The target is a TfoX/Sxy family protein from Bowmanella denitrificans, with the sequence: MTDLASLPGLGPKSARWLNESGIHSLAQLQAIGAIRAYAMVSAQRPVSLNLLYALVGALEGRRWQDVAKQDRASLIMALDGYQQLTQMAKEDDQPA

The binder is a nanobody (VHH), which starts as: QVQLQESGGGLVQPGGSLRLSCAASGRTSPLYDMSWFRQAPGKEREFVAVALGGGDKTFYADSVQGRFTVSRDDAKNTVYLQMNSLKPEDTAVYYCAITRFGTSGWQALYWGQGTQVTVSA

Predicted structure:
């Protein structure tokens, strides 16, 4: 729990949460992506959307405050879409 | 950082079966999502299937649902695509990819070179 804590917007606490989910390096975070990394952490404990913004910022070289201002709506839509895909609940609500 | 090598493509008759393999090397992880895409002549590359990392979840394009099965062997860093009941419309170059989910859907980070699958009498 070292390289991740040094990324802008992340610290020892968020790095520990990522490590507990199996994410130990920037390369892994890049390949997993911010949406899924956030979903993995939030499944283990309550976290705010600020973590999502910080993860995007760390991967894109942006301040998390700018990510929150510029990308919030699209990130929320992507997170909702990801969670729906991984739960696979849609066909039970509709007649075929 | 990650290299992908597909194998198992070839010529097969309609109704036949074929199994593709894709070995990942370099800085791999069982947490990475591994996907298959395909590109037929004159068409855009399209999603086929994904095996999510860290679990058993898989997703398929509607056109292959029920005929294709994606699976993975994390000990070998390998993803497979079992293709059954093949049709001429399945003819394409098949690409392995490591993908992530983002604001524009699935995004490929690393691509293999592709393997040709041809379904014809």

Residues are numbered sequentially along each chain, not by an antibody scheme. All structures and binding effects described here are computed, and none has been measured.

The site is largely helical. The binder's CDR1 lies against target residues 28 to 36, where Y32 rests on the target's Q28 and A31, and D33 forms a salt bridge with its R36. CDR2 reaches target R36 and residues 85 to 88. CDR3 spans target residues 30 to 33 and the helix containing A78, Y82 and L85. Each mutant is compared with the reference, the best design so far, which is initially the starting sequence.

Were the binder to take on Y32K, the predicted result would be a large loss of binding. The tyrosine in CDR1 covers target Q28 and A31, whereas the lysine mutant cannot be placed reliably on the target. A flexible, charged chain is probably a poor substitute for a flat ring on this surface.

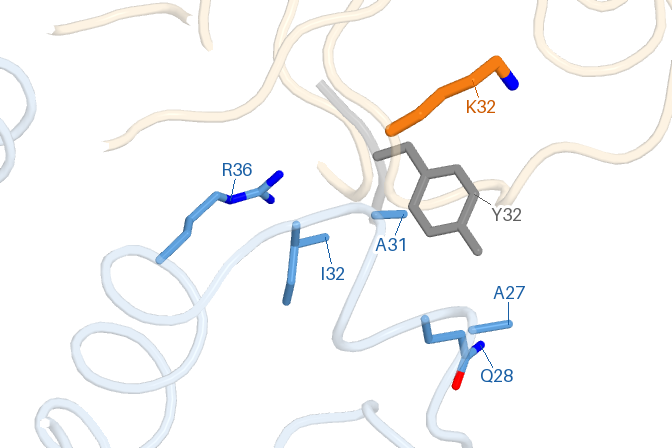
Y32K near target Q28, A31 and I32, with the old side chain gray, the new one orange and target residues blue. In every panel, a dashed line is a polar contact in that particular model; only those that persist from model to model count as bonds in the text.

D33N: a much worse binder, by prediction. Asparagine keeps the size of aspartate but lacks the charge that pairs with target R36, and no dependable complex emerges. So small a change suggests that the salt bridge helps to anchor CDR1.

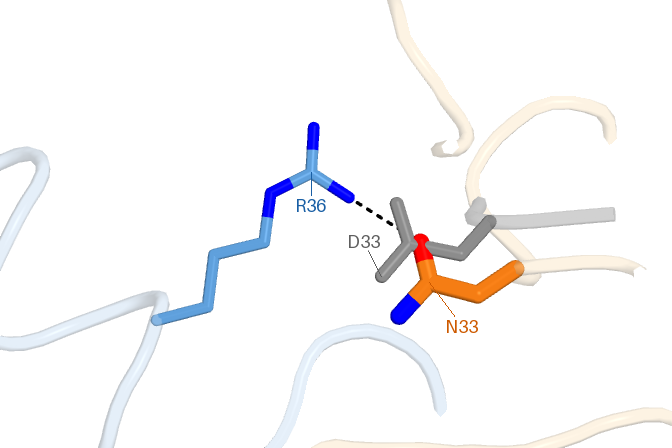
D33N beside target R36.

Applied to this binder, R100Q/T103S is predicted to be detrimental to binding. In CDR3, glutamine preserves the arginine's hydrogen bond to the backbone of target Q30 and its contact with G33. Serine, lacking threonine's methyl group, only grazes target S74 and A78 and leaves L75, while binder F101 loses target A78. Thinner packing may explain the loss, though the missing charge could also contribute.

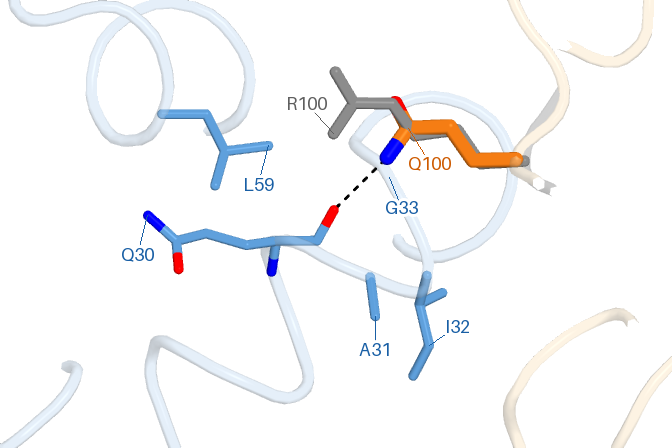
R100Q with target Q30, A31, I32 and G33.

With F101L/L109G, the expected result is a large loss of binding. In the reference, F101 lies across target A78, G81, Y82 and L85, and L109 meets target A31. The mutant has no well-defined binding mode. Both mutations remove nonpolar surface from CDR3, and either could be responsible.

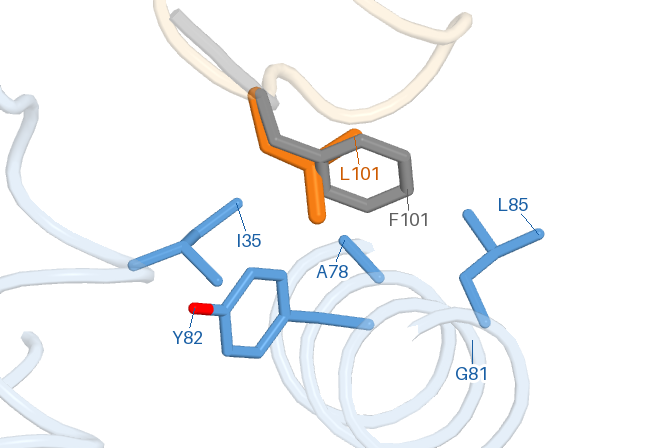
F101L against target I35, A78, G81, Y82 and L85.

Y32S: a worse binder in the model. Serine loses target Q28 and only brushes A31. Elsewhere, binder K57 gains a salt bridge to target D93, and F59 and R100 add packing, but L31 and T103 give some up. The gains apparently cannot make up for the missing ring.

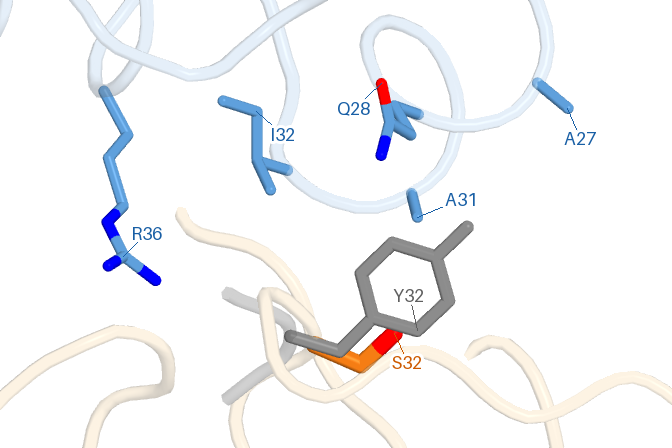
Y32S near target Q28, A31 and I32.

G54L/T99R/F101Y is predicted to be strongly detrimental. Binder G54 and T99 sit at the fringes of target R36 and A31, respectively, and F101 lies on the helix carrying target Y82. All three positions grow, and the complex becomes uncertain. Crowding is plausible but cannot be traced to one mutation.

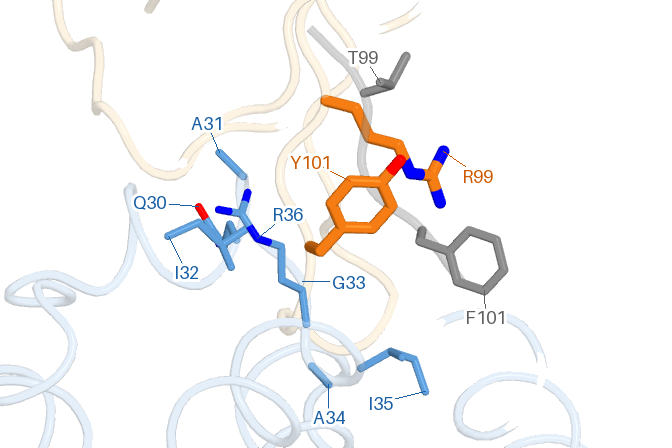
F101Y and T99R, laid onto the reference pose, near target residues 30 to 36.

Were the binder to acquire G53Q/R100I, predicted binding would fall sharply. G53 in CDR2 hydrogen-bonds to target R36 through its backbone, and R100 bonds to the backbone of target Q30. The mutant finds no reliable position. Glutamine may crowd the first site, and isoleucine has no polar side chain to offer the second.

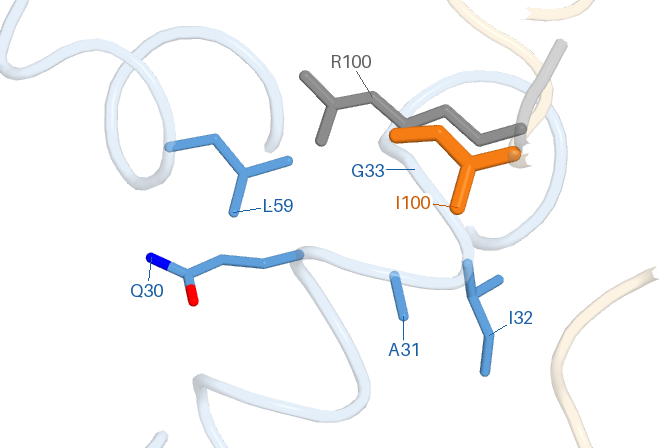
R100I, laid onto the reference pose, near target Q30 to G33.

R100D/F101S: a far worse predicted binder. The pair shortens the side chain that reaches target Q30, reverses its charge, and strips away the ring covering target Y82 and L85. Losing both neighboring CDR3 contacts plausibly explains why no credible complex forms.

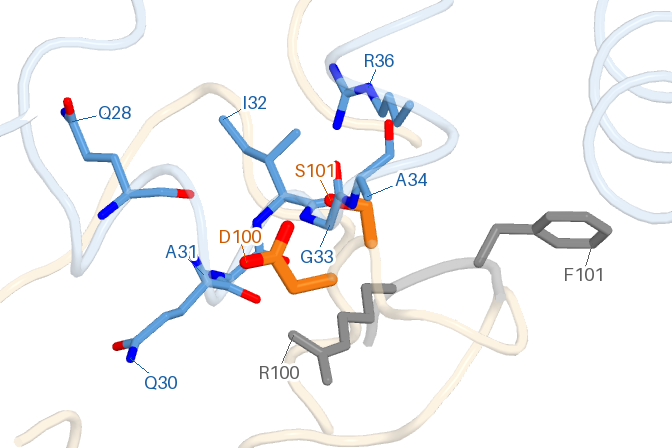
F101S and R100D, laid onto the reference pose, near target Q30, G33 and R36.

Applied to this binder, D56R/F59H/L109M is predicted to be beneficial, and it becomes the reference. D56 in CDR2 has no lasting contact, whereas arginine just reaches target E91. H59 keeps target L85 but loses M88, and M109 holds target A31 more loosely than leucine does. Binder K57, R100 and W106 gain packing on target A89, I32 and L85, respectively. A positive charge should suit the target's acidic E91–D93 loop, although its contribution is not isolated.

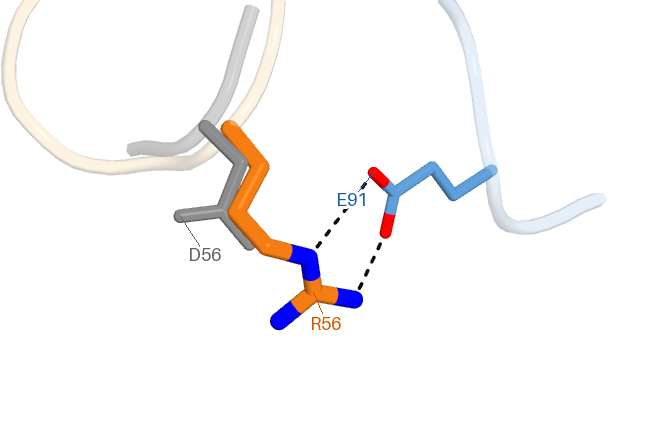
D56R beside target E91.

With D33I/G53S/R56W, the computed result is a large loss of binding. The mutations remove the salt bridge to target R36, add a side chain where the binder's backbone meets that arginine, and take away the positive charge near target E91. The complex is poorly defined. Given D33N, losing the aspartate might be enough.

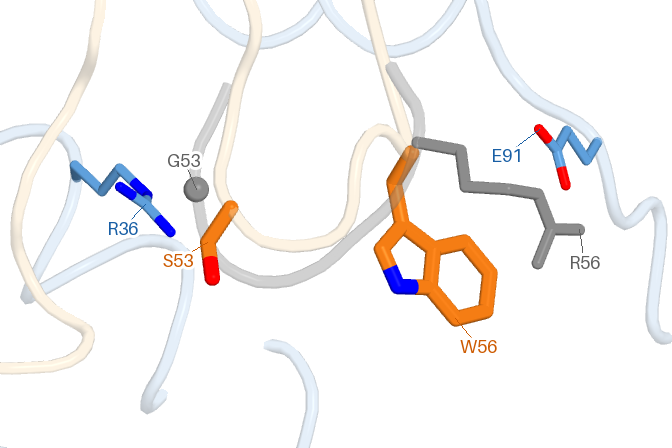
R56W and G53S, laid onto the reference pose, with target R36 and E91.

G53K: a worse binder, according to the prediction. The backbone hydrogen bond to target R36 disappears, leaving a glancing contact. Glycine probably allows a close approach that lysine hinders through its bulk or its like charge.

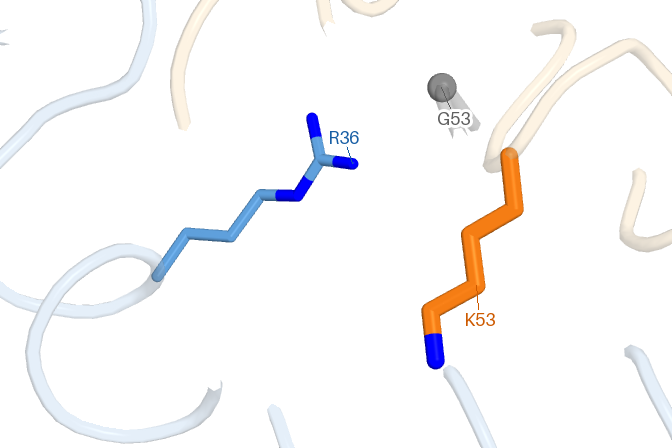
G53K beside target R36.

Y32F/R100V/F101Y is expected to be strongly detrimental to binding. The ring on target Q28, A31 and I32 loses a hydroxyl, the ring on target Y82 and L85 gains one, and valine cannot make the side-chain hydrogen bond to target Q30. No trustworthy complex results. Valine is the most drastic change chemically, but the effects are not separated.

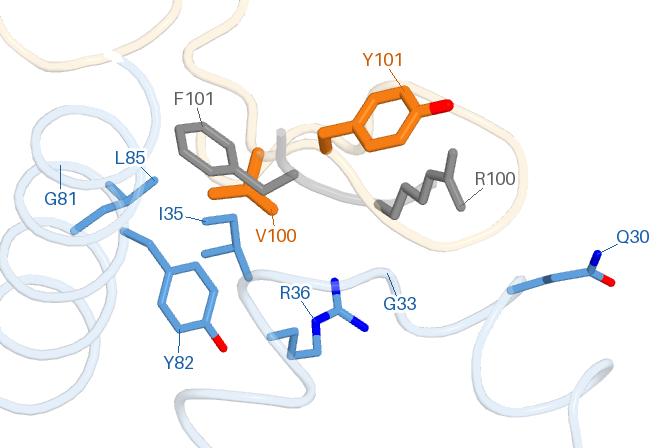
F101Y and R100V with target Q30, G33, Y82 and L85.

Were the binder to take on G102T, the predicted result would be improved binding, so this mutation is carried forward. Both glycine and threonine make only light contact with target I35 and A78, so the contacts do not explain the gain. Threonine may stiffen CDR3 between F101 and T103.

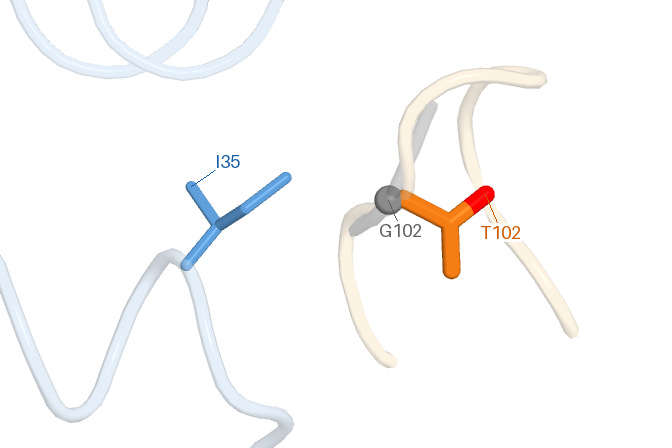
G102T beside target I35.

Y32E/D33S: a much worse binder, as modelled. CDR1 gives up both its ring on target Q28, A31 and I32 and its salt bridge to target R36, and the binder has no settled position. Moving the negative charge one residue along evidently does not compensate.

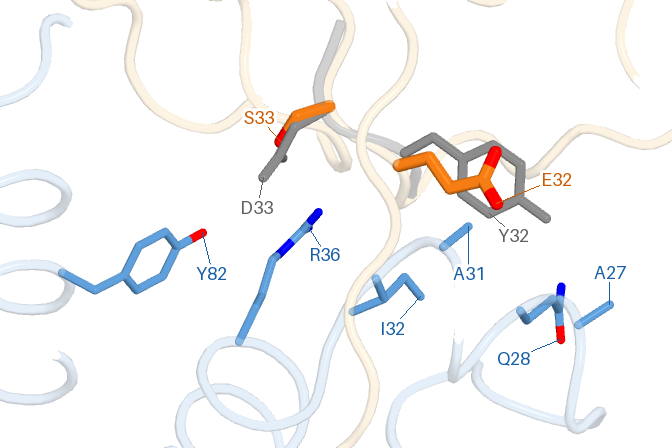
Y32E and D33S, laid onto the reference pose, near target Q28, A31, I32 and R36.

Applied to this binder, R56H/T99F/R100A is predicted to be highly detrimental. In the current reference, R56 forms a salt bridge with target D92, and R100 bonds to the backbone of target Q30. The mutant loses both arginines and adds a ring near target A31. Any of these changes might account for its uncertain placement.

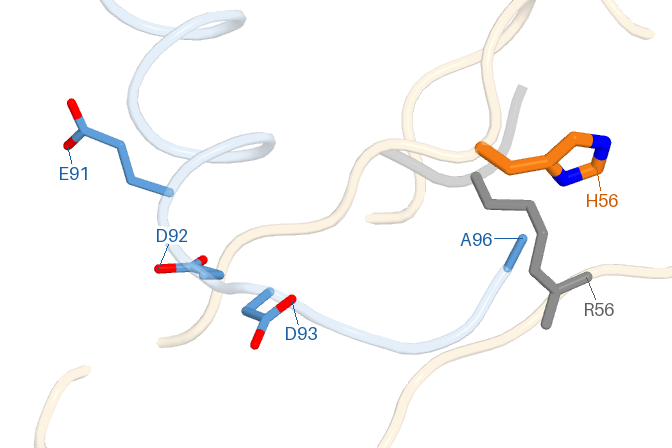
R56H near target E91, D92 and D93.

With R100E, the expected result is a large loss of binding. Glutamate still touches target G33 but loses I32 and the hydrogen bond to Q30. A backbone carbonyl needs a hydrogen-bond donor, which arginine and glutamine supply and a carboxylate does not. This probably explains why R100Q keeps the bond and R100E loses it.

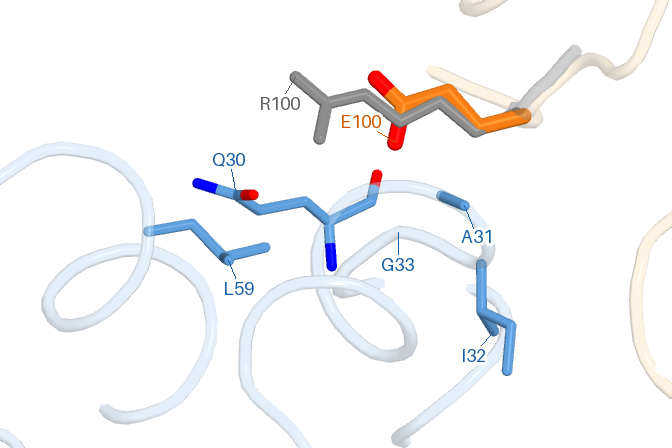
R100E with target Q30, A31, I32 and G33.

Y32D/G54F/R56K: a far worse binder, by computation. Aspartate replaces the ring on target A31 and I32, phenylalanine adds bulk beside target R36, and lysine keeps the charge facing target D92. The binding mode is unresolved. The single mutants at position 32 make the lost tyrosine a likely contributor.

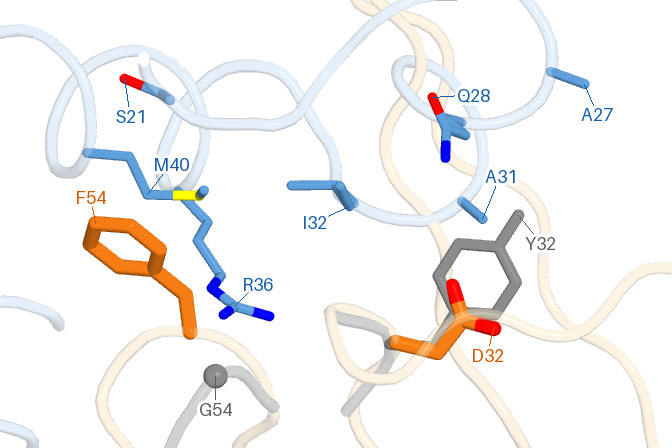
Y32D and G54F, laid onto the reference pose, near target Q28, A31, I32 and R36.

H59L/M109V is predicted to be beneficial for binding, and it becomes the reference. In CDR2, leucine retains histidine's contact with target L85 and adds A89. In CDR3, valine sits against target A31, which methionine only skims, and F101 gains target I35. Aliphatic side chains seem to suit both nonpolar patches, though the credit cannot be divided.

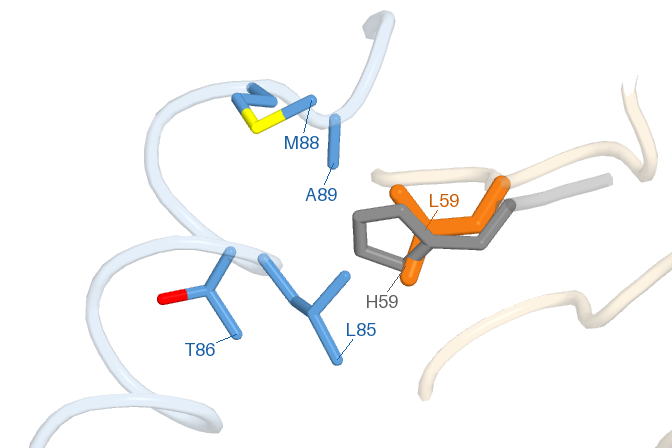
H59L with target L85, T86, M88 and A89.

Were the binder to take on K57R/F101Y, predicted binding would be essentially unchanged, so the reference stays. Arginine keeps lysine's hydrogen bond to the backbone of target T86 and its contact with A89, and also rests against T86. Tyrosine retains target A78, Y82 and L85 while exchanging I35 for G81. This tolerance suggests that F101Y is not the main cause of the earlier losses that include it.

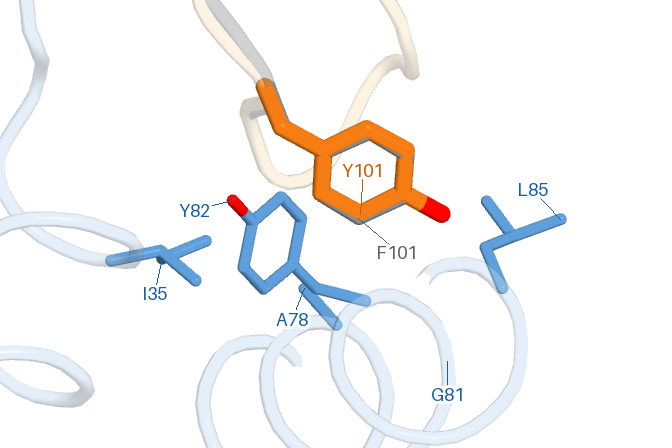
F101Y against target I35, A78, G81, Y82 and L85.

The best design carries D56R/F59L/G102T/L109V. It is predicted to bind far better than the starting nanobody, with a confidently modelled interface. Its CDR2 now runs alongside the target's loop, with backbone hydrogen bonds from binder R56 to target D92 and from binder T58 to target K90.

Its sequence is: QVQLQESGGGLVQPGGSLRLSCAASGRTSPLYDMSWFRQAPGKEREFVAVALGGGRKTLYADSVQGRFTVSRDDAKNTVYLQMNSLKPEDTAVYYCAITRFTTSGWQAVYWGQGTQVTVSA

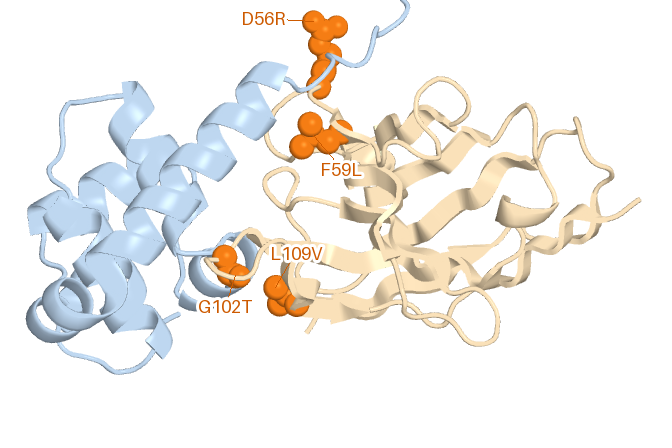
The final complex, with the target pale blue, the binder pale orange and the side chains that differ from the start as orange spheres.

The predictions favor a binder that holds target R36 with an aspartate at position 33 and a glycine at 53, and covers target Q28, A31 and I32 with a tyrosine at 32. In CDR3, they favor a long hydrogen-bond donor, preferably arginine, at 100 for the backbone of target Q30, and an aromatic ring at 101 for target A78, Y82 and L85. Threonine is preferred to glycine at 102.

On evidence from combined mutations, they also favor threonine at 103, leucine at 59, valine at 109, and basic residues at 56 and 57 near the target's acidic loop. They argue against a small or charged residue at 32, loss of the charge at 33, lysine at 53 and an acid at 100. Added bulk at 54 or 99 is suspect, but is never tested alone.